How can a small protein fit a surface where oily side chains, charges and the exposed backbone of a strand lie side by side? Each calls for a different partner, and any polar group that gets buried must be compensated for the water it loses. That is the problem posed by this site on V-type ATP synthase subunit E from Hyphomicrobiales, approached here with an 84-residue minibinder. All structures and changes in binding described here come from computation, not experiment.

Target sequence: MKHDALIAHLRDVRQHVDGYRASSRQELVEEEARAIAEEAAYERGLEDALVRSSILVEQALAAAASEVQTIRSRWSIECQAMISTQAAAYRAGLEERLSAGVVNALAPFIDEMQRIRIRASFLQFLRKTLPNGFVTEVTISGPASEEEFIVDCLGKVGVRAVYRPSESSEMEATIGDTIINVDFGSWTQRVLTEFVEARNVGS

Starting binder: SSEAEDRAAREAKDQLEAAMPDGVVLPYPGEDAPYPAGQPRLAGAVQDPDTGIIQAVKISQVGPDRFRLRLIIADSPAELRARL

Predicted structure:
Amino acid sequence: MKHDALIAHLRDVRQHVDGYRASSRQELVEEEARAIAEEAAYERGLEDALVRSSILVEQALAAAASEVQTIRSRWSIECQAMISTQAAAYRAGLEERLSAGVVNALAPFIDEMQRIRIRASFLQFLRKTLPNGFVTEVTISGPASEEEFIVDCLGKVGVRAVYRPSESSEMEATIGDTIINVDFGSWTQRVLTEFVEARNVGS
Amino acid sequence: SSEAEDRAAREAKDQLEAAMPDGVVLPYPGEDAPYPAGQPRLAGAVQDPDTGIIQAVKISQVGPDRFRLRLIIADSPAELRARL
Repeated sequence: MKHDALIAHLRDVRQHVDGYRASSRQELVEEEARAIAEEAAYERGLEDALVRSSILVEQALAAAASEVQTIRSRWSIECQAMISTQAAAYRAGLEERLSAGVVNALAPFIDEMQRIRIRASFLQFLRKTLPNGFVTEVTISGPASEEEFIVDCLGKVGVRAVYRPSESSEMEATIGDTIINVDFGSWTQRVLTEFVEARNVGS
Repeated sequence: SSEAEDRAAREAKDQLEAAMPDGVVLPYPGEDAPYPAGQPRLAGAVQDPDTGIIQAVKISQVGPDRFRLRLIIADSPAELRARL
């Protein structure tokens, strides 16, 4: 480094001067060498401080970014756990304070919200898969309860749906050689199964 | 074949991302790894940054040049993992 080399150079200069007899001139040379060394040390101190400051800033930014990511991950896990815990506590409280009839009344609302999400996602993906620019006919099989909504939504975008009701909870659309399907019952059935199991334990 | 399935998987991933243009693409290990022919595999997953709803697609080959795209809709990464 240029600061260490400068110090070593000044030290070498002083050693050579000491080989001659001291005088007022030698004192002036030593005083000037000391002043040069002090200025070099000050410049090294500033440069070192700037480098250390830059490193500390980079480390602080990296630490802050890591902490933010950790907080977001932990918050996501805690939110999922809290929602699950609150759902379980709500189910248990309903079984303690409410009849089975009230619980059965809430189930259709939950099912309807899930069906709305599933339908929207299916239709959005189907629209992106369809060829642009002309009327397309699509064969769809699925639950009879979904027929009117699916046919109406596709009709509004110029797609003729041939709907075949089935007893399956799965909805399938065939577009050429591609089959697209979704299951209306997978999430809903899991919730209902968990609810039945909770009743059996709590009853 | 596995080459035709790979093309179909890339197309399904592209369609999924196009269906949710503001979605955050979820990285999934093994996306480029070899898959046994005819086995279902995850082709892609995107998450809506506003709602957290995840759309994912699994692909399988059900015949010569015939593919099945199974949509998975999940409310969280944990639910998605449970359904894979």

Every residue mentioned with a number above 100 belongs to the target, and the rest belong to the binder. In the starting model, the binder's third strand pairs with the target's backbone through F67, L69 and L71, while R68 forms a salt bridge with E172, and R70 with E170 and D183. This design is the current lead at the outset, and each mutant is built on the lead and compared with it.

With L71A, predicted affinity falls sharply. The leucine rests against the target's F122, F125 and V182, and its backbone hydrogen-bonds to N181. The alanine mutant yields no reliable model of the complex, so its contacts cannot be read. A plausible inference is that a methyl group leaves too much of this hydrophobic space empty.

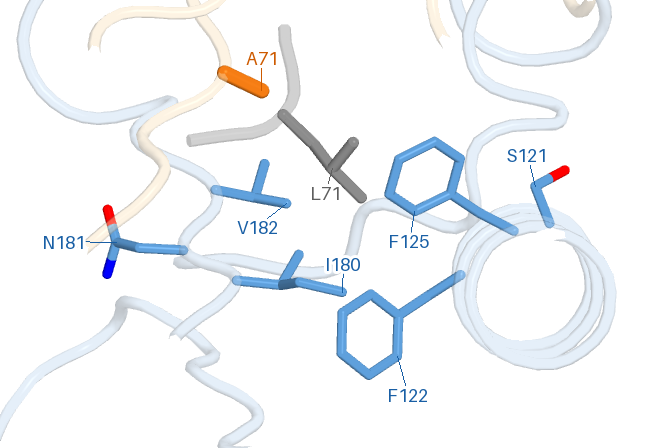
L71A, with the old side chain in gray, the new one in orange and target residues, including F122, F125 and V182, in blue. Dashes in these pictures mark polar contacts in a single prediction; some don't hold up in repeat predictions, and the text doesn't count them.

L69V, on the same strand, leaves predicted affinity about level. Leucine touches F125, T178 and I180, whereas the shorter valine reaches only F125, though it keeps the backbone bonds to I179 and N181. Elsewhere, Q15 gains a hydrogen bond to T129 and V57 meets F125, which may offset the loss. The lead is unchanged.

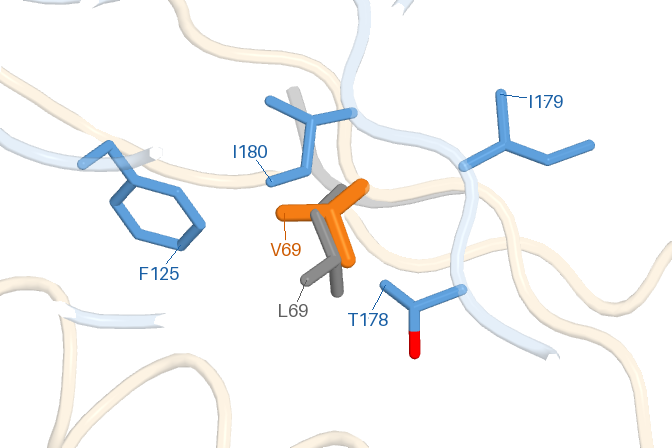
L69V beside the target's F125, T178, I179 and I180.

The mutation L69R is computed to be unfavorable. Arginine keeps the contact with T178 and the backbone bond to I179, but loses F125, I180 and the bond to N181. Q15 again reaches T129, without rescuing the design. A charged group probably sits poorly in this largely nonpolar spot and disturbs the strand pairing.

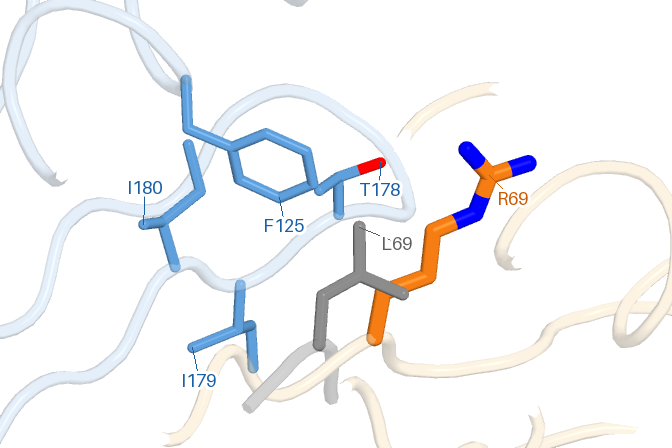
L69R with target residues F125, T178, I179 and I180.

Predicted affinity rises with L69W. Tryptophan lies against F125 and T178 and preserves both backbone bonds, although leucine's contact with I180 is gone. It gains no new partner, so the contacts alone do not explain the improvement; its broad ring may simply cover the surface more fully. This mutant becomes the current lead.

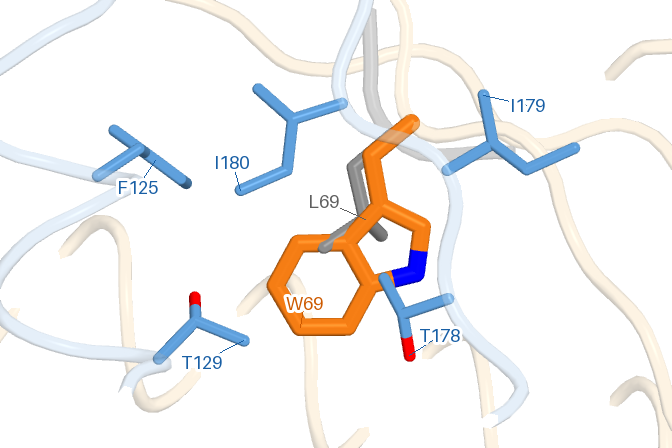
L69W among the target's F125, T129, T178 and I180.

E11R, in the first helix, makes no appreciable difference to the score. The glutamate has no stable contact with the target, and arginine only grazes T129 and T178, while I73 loses touch with R117. Reversing a charge with no partner to pair with seems to matter little, and E11 stays.

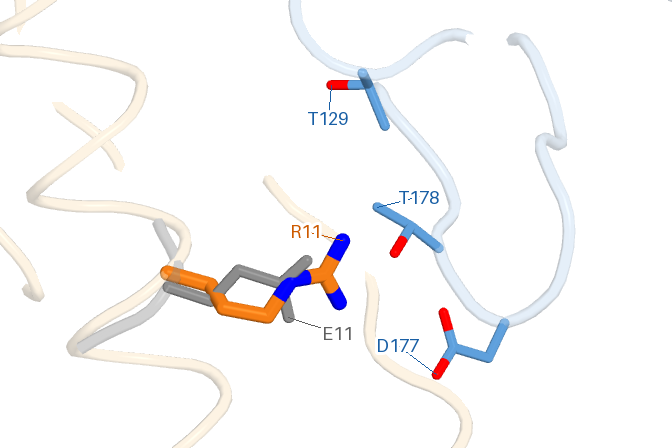
E11R near target residues T129, D177 and T178.

The double mutant M20F and E79D is superior by the score. M20, in the loop after the first helix, makes no lasting contact, but phenylalanine settles against S121, Q124 and F125. Around it, A19 and V57 gain contact with F125 and W69 with I180, while R68 loses I179, L71 loses I180 and R70 loses a hydrogen bond to N181. In the second helix, E79 no longer holds the salt bridge to R190 seen in the starting model, and D79 has no steady partner either. The added aromatic packing is the likelier cause, but neither mutation is tested alone. Both are carried into the new lead.

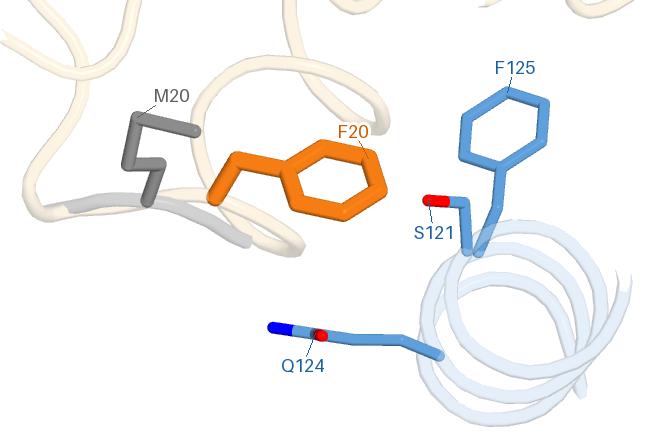
M20F beside the target's S121, Q124 and F125.

Combining A19L with F20N leaves predicted affinity essentially where it is. Asparagine gives up all the contacts of the phenylalanine. Next door, leucine keeps alanine's contacts with F125 and K128, and meets Q124 through packing in place of a backbone hydrogen bond. Q15 picks up F125, K128 and T129, while V57, W69 and R70 each lose a contact. One residue may be standing in for its neighbor, which suggests that this patch can be covered in more than one way. The lead keeps A19 and F20.

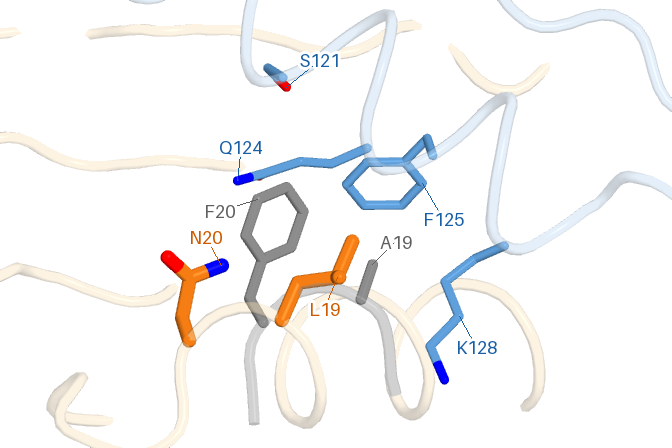
A19L and F20N with target residues S121, Q124, F125 and K128.

On the second strand, I53E is computed to be neutral. Isoleucine leans on R117, and glutamate replaces that contact with a salt bridge, while I73 loses its own contact with R117. An ion pair must compete with water, so it need not be worth more than the packing it displaces. I53 is retained.

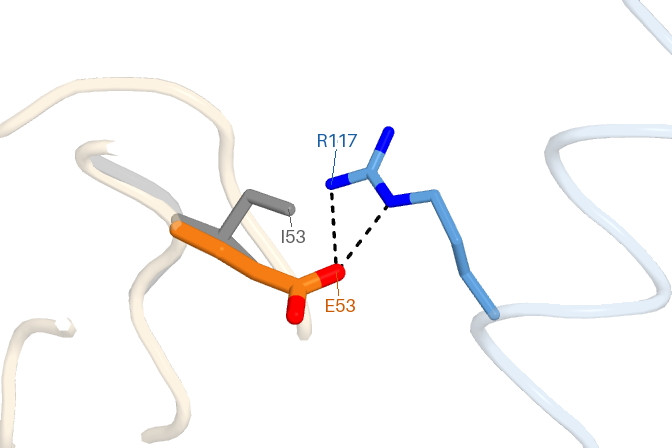
I53E next to the target's R117.

W69L together with R70E scores about the same as the lead. Leucine keeps all the partners that tryptophan now has, along with the backbone bonds. Glutamate still touches N181 but forfeits the salt bridges to E170 and D183. Given the earlier gain from tryptophan and the acidic neighbors of position 70, a loss would be a reasonable guess, and the contacts do not explain its absence. The salt bridges at least appear dispensable in this combination. Neither mutation is kept.

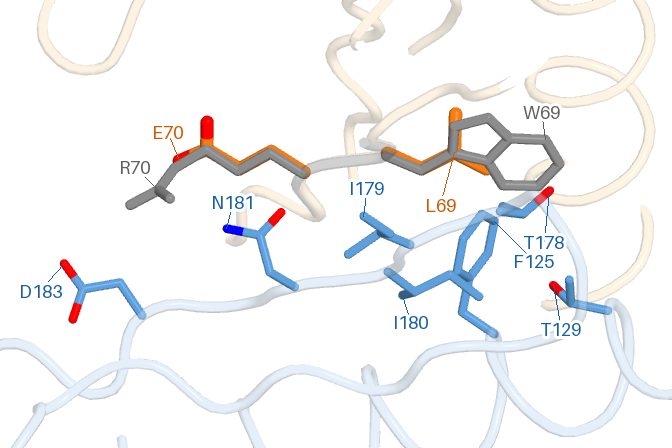
W69L and R70E with target residues including F125, T178, I180, N181 and D183.

Predicted affinity holds steady with A18P. Both alanine and proline merely brush K128. Proline often disrupts a helix, but this position is near the end of one, where it may be easier to accommodate. The lead is unchanged.

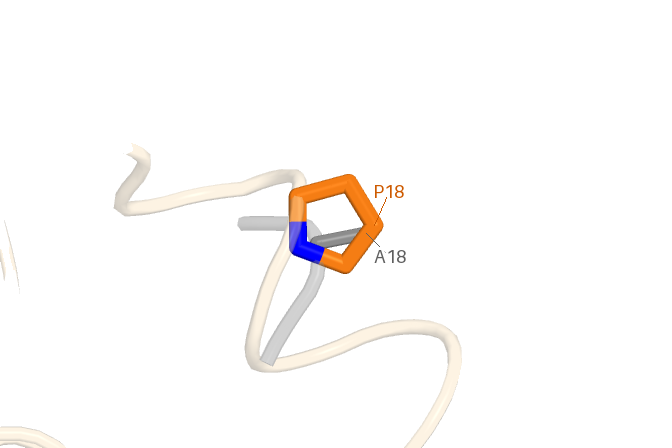
A18P, with no target residue close enough to be drawn.

L16N, in the same helix, is computed to be strongly unfavorable. Asparagine touches F125 just as leucine does, but A19 loses K128 and F20 loses S121 and Q124. New contacts from Q15 to F125 and from R70 to N181 do not compensate. The likely lesson is that a polar amide is a poor substitute for leucine against an aromatic ring, and that L16 also helps position its neighbors. A contact can persist while its chemistry gets worse.

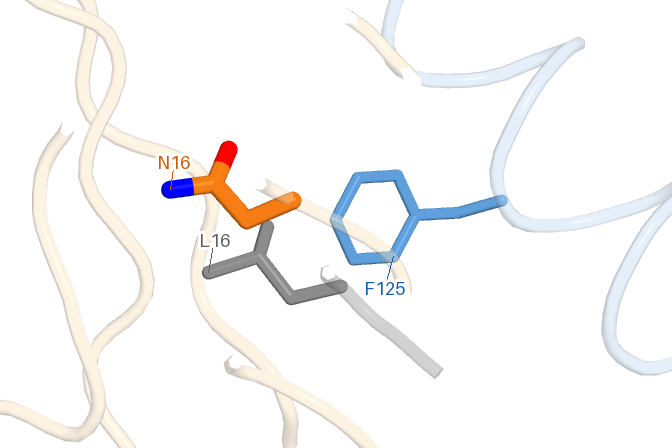
L16N beside the target's F125.

The pair D65E and R83H produces no clear change in predicted affinity. At loop position 65, either acid only skims D177. In the second helix, R83 lies near the similarly charged R190, whereas histidine has no persistent contact. Any repulsion relieved there is probably weak, and the lead keeps both original residues.

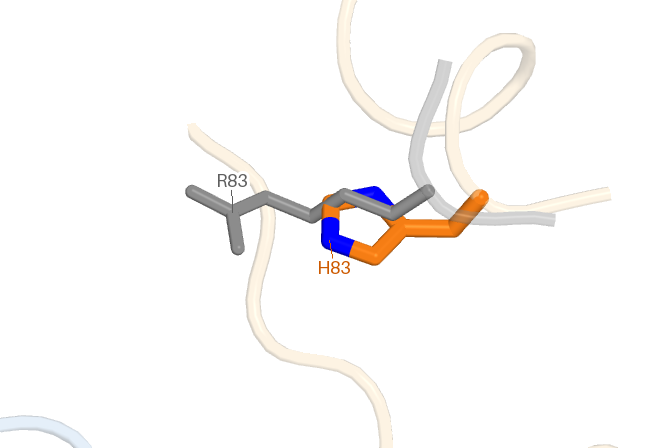
R83H, with the old binder laid onto the new pose and no target residue close enough to be drawn.

F67M is neither superior nor inferior by the score. Both residues bond to D177 and I179 through the backbone, and R66 gains a contact with I179. Because main-chain atoms do the work here, the side chain seems to have some freedom. F67 remains.

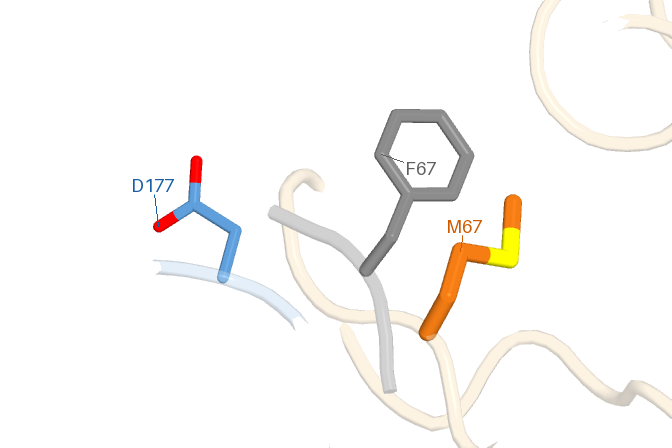
F67M next to the target's D177.

With A12T, in the first helix, predicted affinity falls. Alanine lightly touches F125, and threonine makes no consistent contact. Elsewhere, R70 trades packing on N181 for a hydrogen bond, and R83 comes against R190. These small shifts do not clearly account for the loss, though a beta-branched residue may suit the helix less well than alanine. The mutation is dropped.

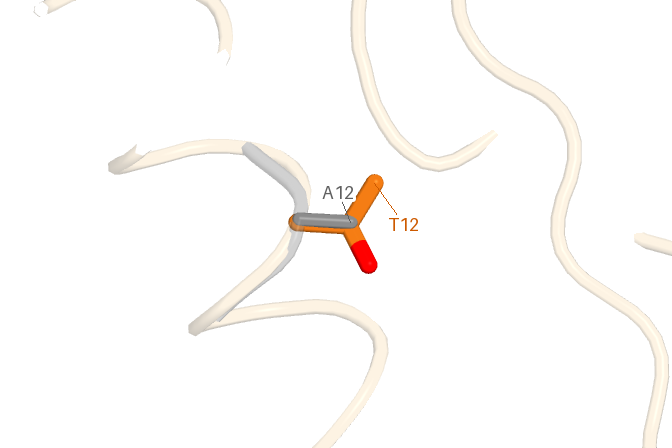
A12T, with the old binder laid onto the new pose and no target residue close enough to be drawn.

A82L, in the second helix, is computed to have little effect. A glancing contact with R190 gives way to one with E194. D79 and R83 reach W187 and Q15 meets F125, while I73 loses R117. Extra hydrophobic bulk seems to earn little where it finds only charged neighbors, and it is not adopted.

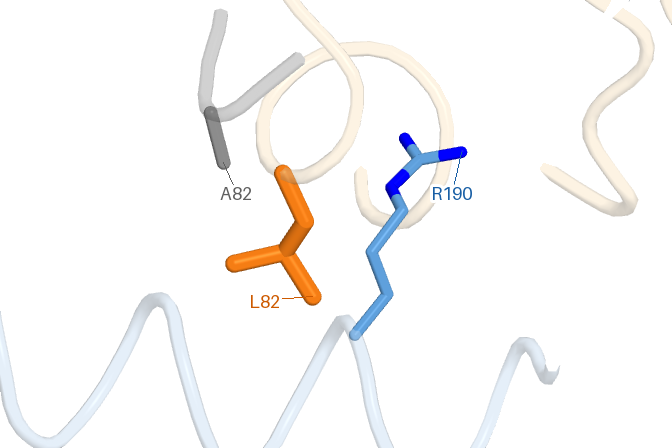
A82L near the target's R190.

The best design overall therefore carries L69W, M20F and E79D. Its predicted affinity is far above that of the starting binder, and its interface is modelled with confidence.

Final binder: SSEAEDRAAREAKDQLEAAFPDGVVLPYPGEDAPYPAGQPRLAGAVQDPDTGIIQAVKISQVGPDRFRWRLIIADSPADLRARL

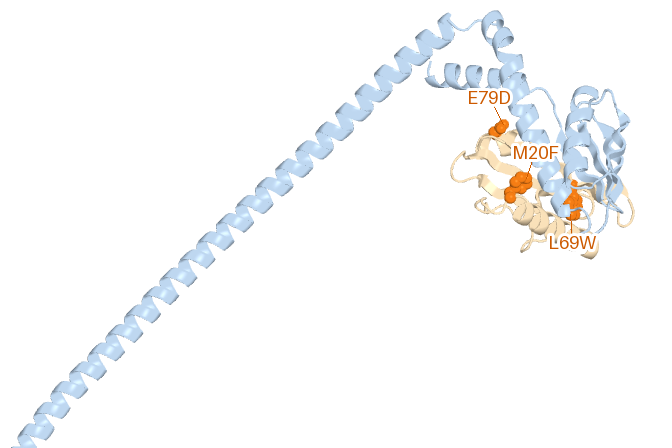
The whole final complex, with the target in pale blue, the binder in pale orange and the side chains that differ from the start as orange spheres.

For this target, the predictions favor a binder that pairs its backbone with D177, I179 and N181 and surrounds F125 with nonpolar side chains. Leucine is favored at 16 and 71, where asparagine and alanine, respectively, bring the largest predicted losses. Position 69 does best as a single change with tryptophan, tolerates leucine or valine, and disfavors arginine. The patch at S121, Q124 and F125 appears to welcome hydrophobic cover, from phenylalanine at 20 or perhaps leucine at 19, and alanine is preferred to threonine at 12. Salt bridges from R68, R70 and D75 complete the modelled interface, but the charge changes tried at 11, 53, 70 and 83 bring no predicted gain. What the predictions chiefly warn against is emptying the space around L71 or putting polar and charged groups into the hydrophobic packing at 16 and 69.